Nanobody variants against an S4 domain protein

The surface this nanobody covers is made of a short helix, neighbouring strands and a loop, with charged side chains set among alanines and leucines. It belongs to an RNA-binding S4 domain-containing protein from an unclassified member of the candidate division Zixibacteria.

Target sequence: MRIDRYLSVARIFKSRSLAAEAASSSMVYIDNMPAKPSKEVRAGMIVEIDTPRFYKKIRILLSPRGNVGKKEAAALFELMEERTKN

Starting nanobody sequence: QLQLVESGGGLVQPGGSLRLSCEASGFTGWLDHMYWYRQAPGKQRELVAYILYDGTARYADSVKGRFTISRDNAKNTVYLQMNSLRPEDTAIYYCVTLVHRGSTANHYWGKGTPVTVSS

Co-folded model of the target and the binder:
């Protein structure tokens, strides 16, 4: 699954378009490298999302085949670090 | 206080089976997300399976078809049936849940139960 879709499916972004914009703006890092929206993800990858509104560091636990319910979306990743920005 | 106690680990030959249990106690609500993680020496921790309160279960690709996660909500207990065990399944297995503190949720870890698969 592409990182832009993953971040939307996991409900870290409200839409795939917003996730793709963040990645295209160098706000998304995978294993310490900037990720293009099309970067394929797999379990174990460390993703950092650093936007003007928040910072999150996650470990990918599962890459689902498609959309999942809200409760299951929270189980797709391990939240390692989070900061809200003013 | 919340406590997660794993049991059922041990030494087993390849192709064998083990059943892990995790009993949760000391929480003020219900636990929705229950996980089994494992960590082999020198490797990062990885998800094995998770199960939600409603019984929805998902598995890592490496264990699909061999492992089954289940839960008994009345006992606050989650199980992992491990069949067709392989040497690469050797790890410390951890029971994990999400704990809400105010507006945030954090993973809370049990102490772990070691599993060794060796001939």
């Amino acid at each position: 699954m592409r990182i832009d879709r993953y971040l939307s499916v996991a409900r870290i972004f409200k839409s795939r378009s917003l996730a793709a914009e963040a990645a295209s703006s160098s706000m998304v890092y995978i294993d310490n490298m900037p990720a293009k929206p099309s970067k394929e993800v797999r379990a174990g990858m460390i993703v950092e999302i650093d936007t003007p509104r928040f910072y999150k560091k996650i470990r990918i636990l599962l890459s689902p085949r498609g959309n999942v319910g809200k409760k299951e979306a929270a189980a797709l990743f391990e939240l390692m670090e989070e900061r809200t920005k003013n | 206080q919340l406590q997660l106690v794993e049991s059922g680990g041990g030494l087993v030959q390849p192709g064998g089976s083990l059943r892990l249990s995790c009993e949760a106690s000391g929480f003020t609500g219900w636990l929705d997300h229950m996980y089994w993680y494992r960590q082999a020496p020198g490797k990062q921790r990885e998800l094995v399976a998770y199960i939600l309160y409603d019984g929805t279960a998902r598995y890592a690709d490496s264990v699909k078809g061999r492992f089954t996660i289940s839960r008994d909500n009345a006992k606050n207990t989650v199980y992992l049936q491990m069949n067709s065990l392989r040497p690469e399944d050797t790890a410390i297995y951890y029971c994990v849940t999400l704990v809400h503190r105010g507006s945030t949720a954090n993973h809370y870890w049990g102490k772990g139960t070691p599993v060794t698969v060796s001939s």

All structures and outcomes here are computed predictions, and none has been confirmed by experiment. Residues are numbered sequentially along each chain, without an antibody numbering scheme, and CDR1 to CDR3 are the nanobody's variable loops. Every change is made in the binder, and each variant is compared with the parent sequence, the best design up to that point.

Binder Arg58, in CDR2, lies against target Glu72 and forms a salt bridge with it. Does R58K raise, lower or preserve predicted binding?

Result: It lowers it sharply. The variant has no reliable placement on the target. Lysine keeps the positive charge, so arginine's longer reach and flat, hydrogen-bonding tip probably matter too.

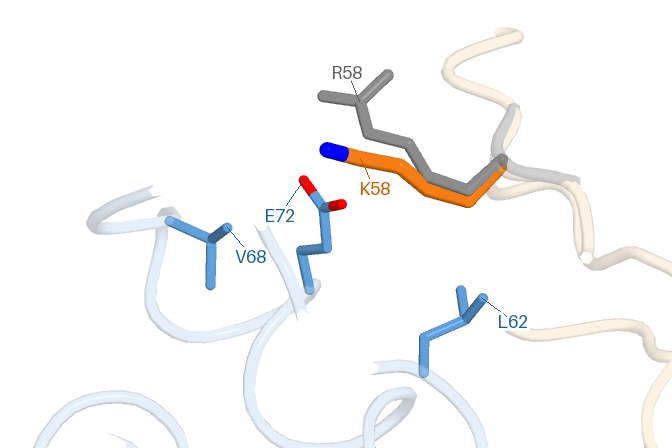
R58K laid onto the parent's pose near target Leu62, Val68 and Glu72, with the old side chain gray, the new one orange and target residues blue. Dashes in these pictures mark polar contacts in a single prediction; some don't hold up in repeat predictions, and the text doesn't count them.

Binder His100, in CDR3, makes no consistent contact with the target. Is the binder predicted to bind better with H100F?

Result: Yes, better, and H100F joins the parent sequence. Phe100 has no consistent contact either, but binder Thr104 gains a hydrogen bond to target Glu82. The phenyl ring may act indirectly by settling the loop.

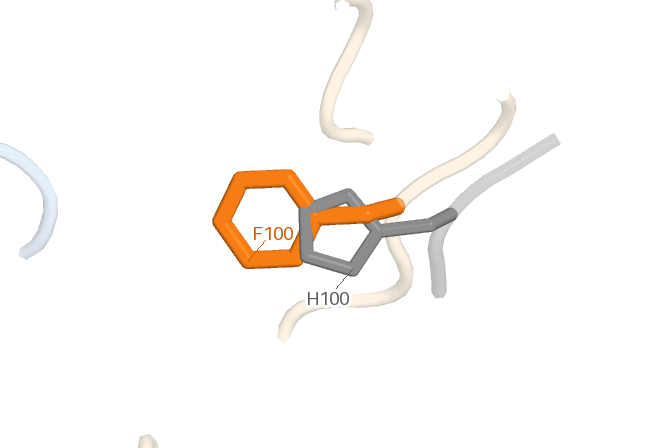
H100F, with no target residue near enough to draw.

Binder His107, also in CDR3, rests against target Glu78. True or false: the H107L variant is expected to bind less tightly than the parent sequence.

Result: True, much less tightly in the prediction, which finds no dependable bound arrangement. A purely nonpolar leucine may be a poor neighbour for the charged glutamate.

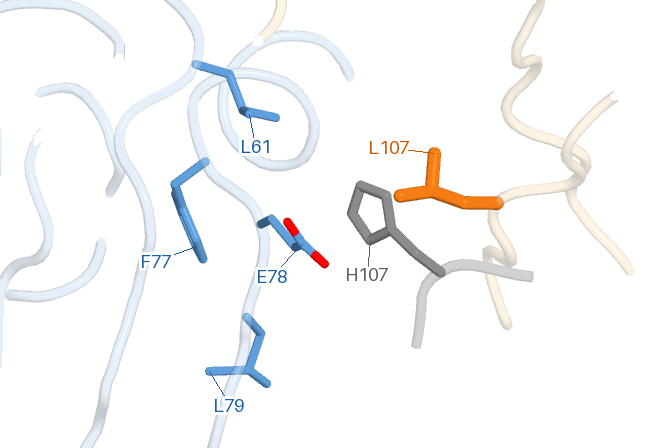
H107L with target Leu61, Phe77, Glu78 and Leu79.

Binder Tyr35, in CDR1, sits against Ala75 on the target helix. Is the Y35I variant worth pursuing for binding?

Result: No, it is predicted to bind far worse. Its position on the target becomes uncertain. Isoleucine branches at the beta carbon, right beside the backbone, and that shape may fit badly here.

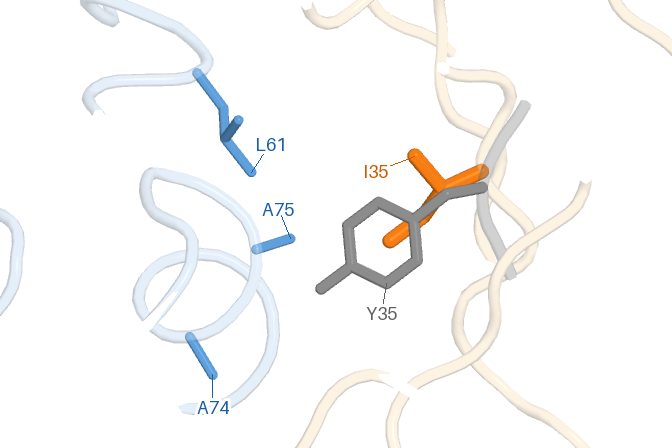
Y35I with target Leu61, Ala74 and Ala75.

In CDR3, binder Thr104 now hydrogen-bonds to target Glu82. Does T104I damage the interface?

Result: Yes, predicted binding suffers. Ile104 only grazes Glu82. Isoleucine is branched like threonine but has no hydroxyl, so the missing hydrogen bond is the likely cost.

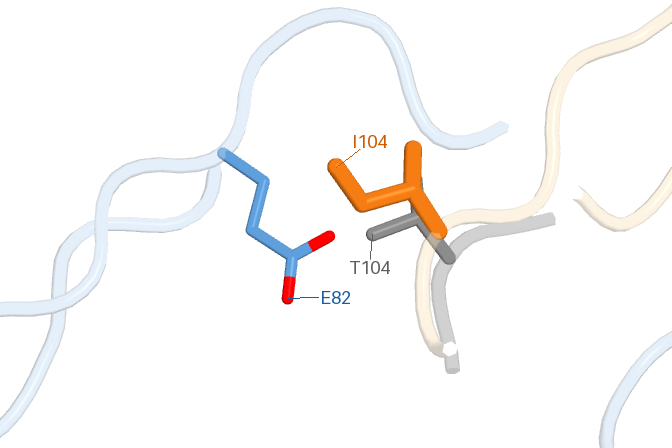
T104I beside target Glu82.

R58G removes the binder side chain that pairs with target Glu72. Does this raise, lower or preserve modelled binding?

Result: It lowers it greatly, and no trustworthy complex emerges. Glycine offers neither charge nor packing surface, and its flexibility may also loosen the local backbone.

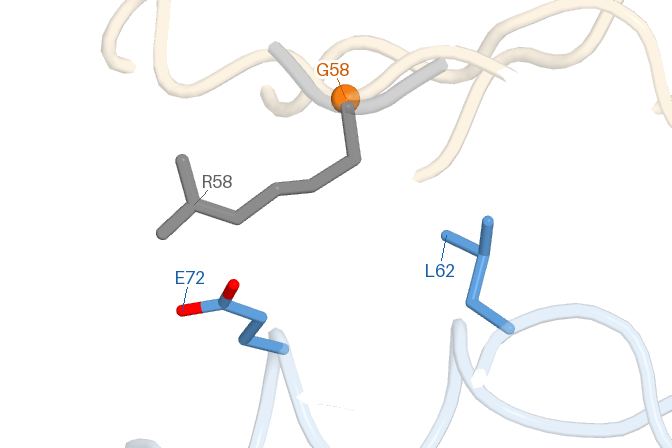
R58G with target Leu62 and Glu72.

Y35V puts a small aliphatic residue in place of the binder ring that meets target Ala75. Is the binder expected to bind better?

Result: No, far worse in the prediction, with no convincing placement. Valine shares isoleucine's beta branch, which supports the idea that bulk close to the backbone is unwelcome here.

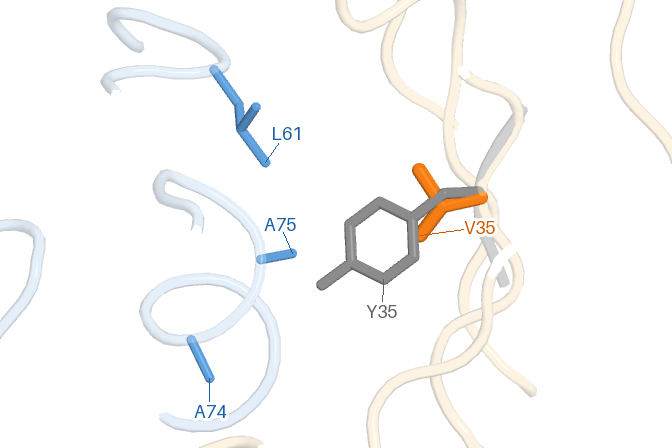
Y35V laid onto the parent's pose, with target Leu61, Ala74 and Ala75.

Binder Trp30, in CDR1, only brushes target Lys71. True or false: the W30T variant is predicted to bind less tightly than the parent sequence.

Result: True, and the computed loss is large. Thr30 has no lasting target contact. Binder Asp32 gains a salt bridge to target Lys71, while binder Thr104 loses its hydrogen bond to target Glu82. The bulky tryptophan may help hold the binding loops in position.

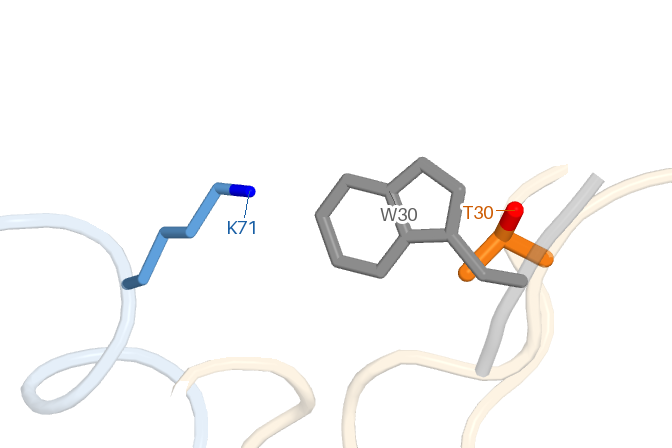
W30T beside target Lys71.

Binder Ala105, in CDR3, just reaches target Leu79. Is the A105P variant worth pursuing for binding?

Result: Yes, it is predicted to bind better, and the parent sequence now carries H100F+A105P. Pro105 settles against Leu79. Proline adds nonpolar surface and restricts the backbone, and either could help the loop meet this hydrophobic spot.

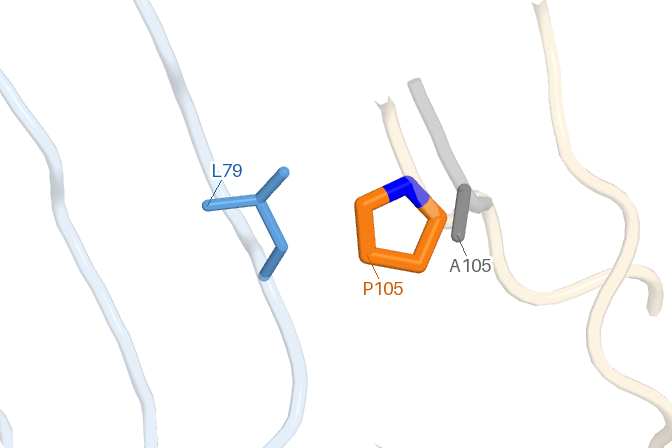
A105P beside target Leu79.

Binder His33, in CDR1, hydrogen-bonds to the backbone of target Lys71 and leans on target Ala75. Would H33V harm the interface?

Result: Yes, binding is expected to suffer badly. The binder cannot be placed with confidence. Valine's side chain forms no hydrogen bonds, so an anchor on the target helix is probably lost.

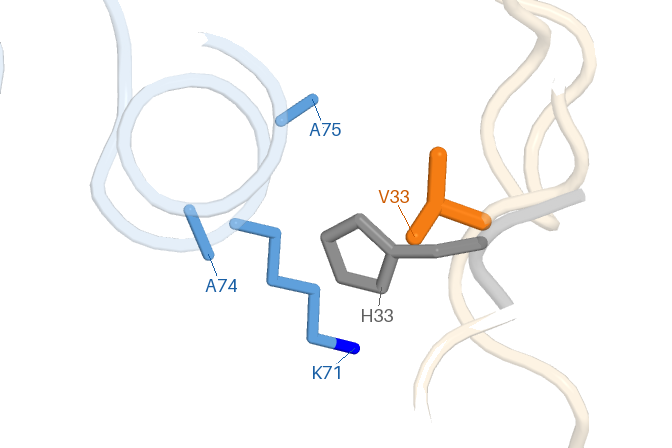
H33V with target Lys71, Ala74 and Ala75.

In the current parent sequence, Arg58 touches target Leu62 as well as its salt-bridge partner Glu72. Indicate whether R58E raises, lowers or preserves predicted binding.

Result: It lowers it steeply, leaving no reliable bound structure. Reversing the charge probably replaces attraction to Glu72 with repulsion. Since lysine also fares badly, losing arginine's shape may be costly enough by itself.

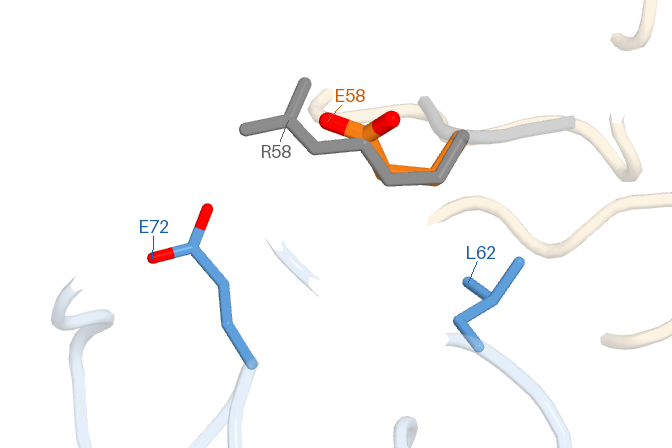
R58E with target Leu62 and Glu72.

H107R places a long, positive side chain where the binder's histidine meets target Glu78. Does the binder bind better in the prediction?

Result: No, modelled binding is worse. Arg107 still lies against Glu78 and adds a hydrogen bond to the backbone of target Phe77. However, binder Thr104 loses its bond to target Glu82, and binder Pro105 loses its packing with target Leu79. Making room for arginine seems to shift the rest of CDR3.

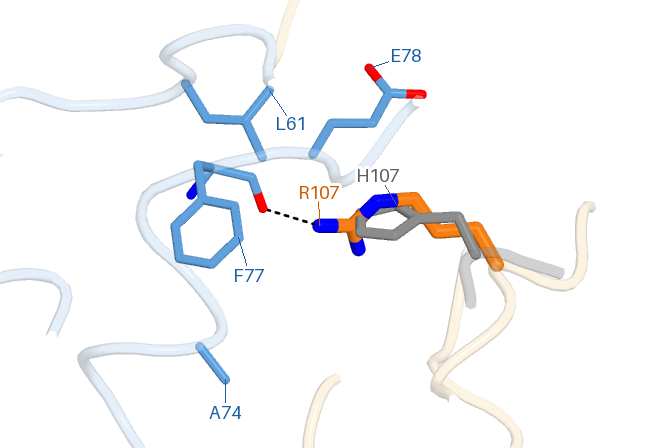
H107R with target Leu61, Ala74, Phe77 and Glu78.

Binder Pro105 rests on target Leu79. True or false: the P105L variant is expected to bind less tightly than the parent sequence.

Result: True, predicted binding falls a long way, and the binder's placement is unclear. Leucine is amply hydrophobic, so proline's advantage probably lies in its compact ring and constrained backbone.

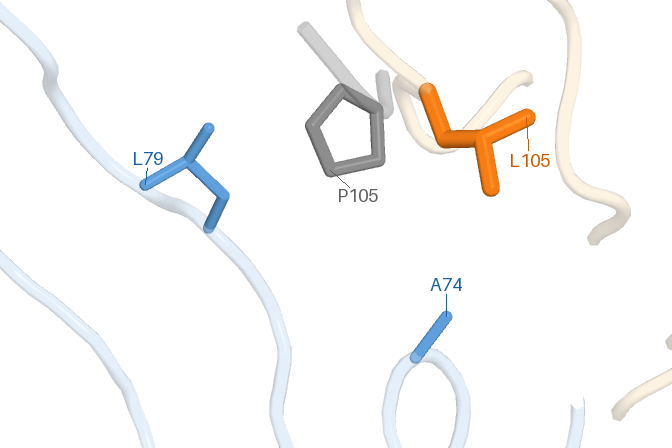
P105L with target Ala74 and Leu79.

Binder Thr56, in CDR2, makes only glancing contact with target Glu72. Is the T56F variant worth pursuing for binding?

Result: No, it is predicted to bind much worse, and no dependable complex forms. A large nonpolar ring may crowd the polar contacts around Glu72.

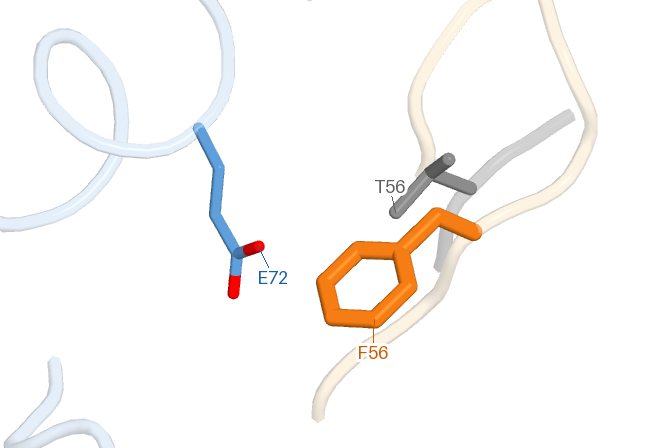
T56F beside target Glu72.

T56K puts a positive charge at that same binder position, on the fringe of target Glu72. Does it damage the interface?

Result: Yes, computed binding suffers heavily. Lys56 still only skims Glu72 and forms no salt bridge. Binder Tyr37 loses its hydrogen bond to target Glu78, and binder Leu52 no longer presses on target Lys71. A longer side chain here may disturb how the whole binder sits.

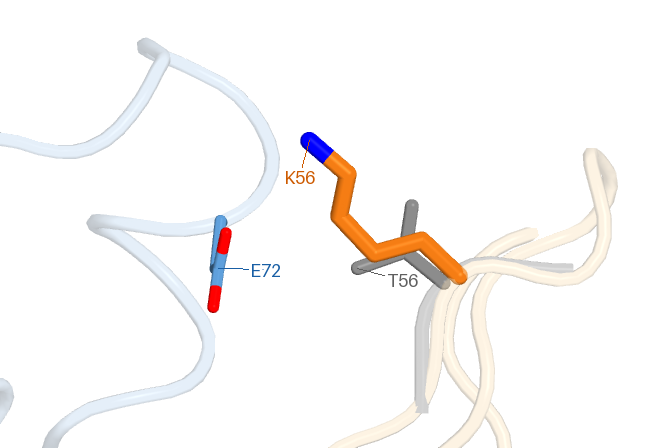
T56K beside target Glu72.

Binder Tyr59, in CDR2, lightly touches target Leu62. Does Y59V raise, lower or preserve predicted binding?

Result: It lowers it. Val59 keeps the faint contact, but neighbouring binder Arg58 loses its packing against target Glu72. The tyrosine may help position that arginine.

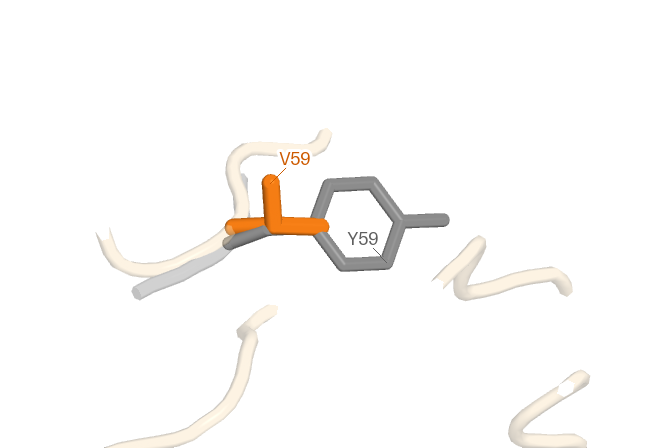
Y59V, with no target residue near enough to draw.

Binder Phe100 now lies just within reach of target Ala74. Is the binder expected to bind better with F100V?

Result: No, the prediction is far worse. Val100 has no regular target contact, and the hydrogen bond from binder Thr104 to target Glu82 disappears. That bond arrives with phenylalanine and leaves with it, suggesting that the ring supports the shape of CDR3.

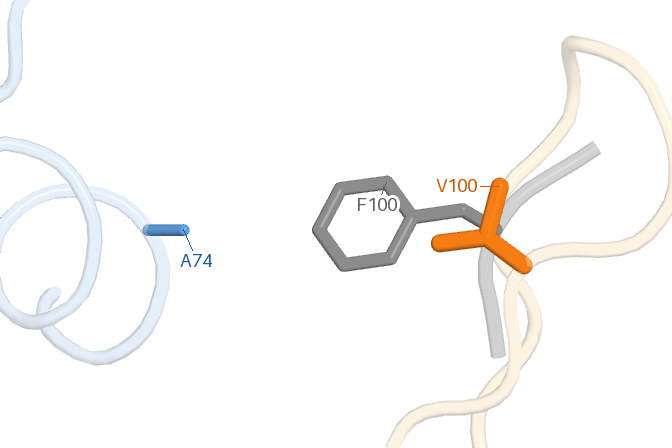
F100V beside target Ala74.

Binder Tyr50, in CDR2, fits against target Leu62, Glu72 and Ala75 and hydrogen-bonds to Glu72. True or false: the Y50R variant is predicted to bind less tightly than the parent sequence.

Result: True, by a wide computed margin, with no credible bound arrangement. Arginine could in principle pair with the glutamate, but it probably cannot replace a ring that covers nonpolar surface while presenting a hydroxyl.

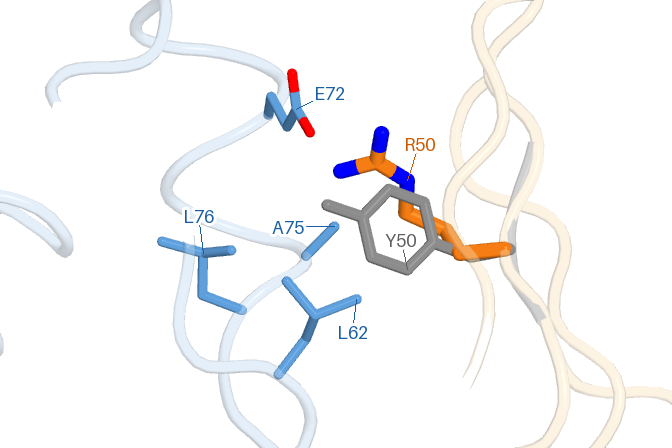
Y50R laid onto the parent's pose, with target Leu62, Glu72, Ala75 and Leu76.

Y35L exchanges the binder tyrosine resting on target Ala75 for leucine. Would this change damage the interface?

Result: No, predicted binding benefits, and the change is kept. Leu35 only brushes target Leu61. Elsewhere, binder Asp32 and Phe100 gain packing against target Lys71 and Ala74, respectively, while binder His33, Leu52 and Pro105 lose theirs against target Ala75, Lys71 and Leu79. This exchange of contacts does not clearly explain the gain. Leucine branches farther from the backbone than isoleucine or valine, which may let the surrounding loops resettle without strain.

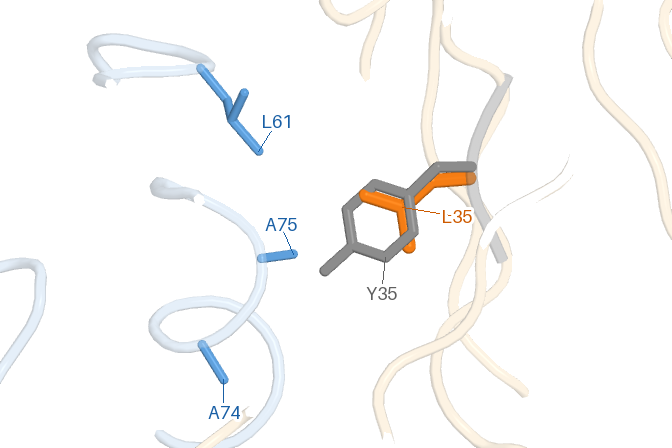
Y35L with target Leu61, Ala74 and Ala75.

The best design overall is Y35L+H100F+A105P. It is predicted to bind far better than the starting nanobody, and its interface is modelled with confidence.

Final sequence: QLQLVESGGGLVQPGGSLRLSCEASGFTGWLDHMLWYRQAPGKQRELVAYILYDGTARYADSVKGRFTISRDNAKNTVYLQMNSLRPEDTAIYYCVTLVFRGSTPNHYWGKGTPVTVSS

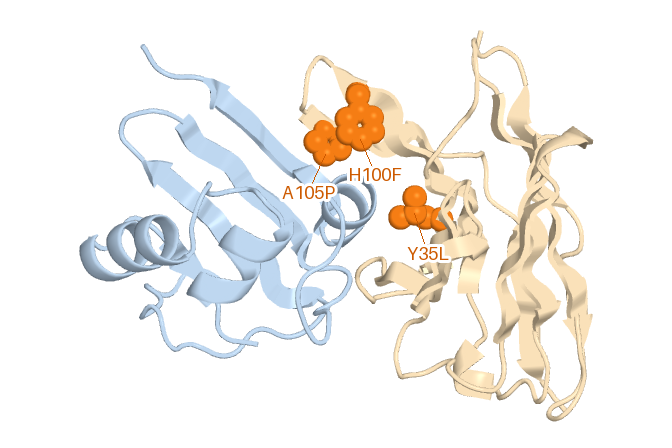
The whole final complex, with the target pale blue, the binder pale orange and the side chains of Y35L+H100F+A105P as orange spheres.

The predictions favor a binder that meets the target helix with precisely placed polar groups. Target Glu72 takes a salt bridge from binder Arg58, a hydrogen bond from binder Tyr50 and packing from binder Leu52. Target Lys71 pairs with binder Asp32 and offers its backbone to binder His33. Beside the helix, target Glu78 is held by binder Tyr37, Arg45 and His107. The binder's framework also covers target Leu61 and Leu62 with Leu47, and reaches target Gly44 and Arg59 with Gln44, although no variant tests these framework positions.

In the binder's CDR3, the favored side chains are a phenyl ring at 100, a hydroxyl at 104 for target Glu82, and proline at 105. Binder Leu98, Phe100 and Pro105 gather around target Ala74 in the final design, with the proline also touching target Phe77. At binder position 35, leucine is preferred to tyrosine, and both to a beta-branched residue.

The predictions argue against replacing binder His33, Tyr50, Arg58 or His107, enlarging Thr56, or adding a positive charge merely because a target glutamate is near. They also favor keeping the binder's aromatic Trp30 and Tyr59, which hardly touch the target but appear to support the residues that do.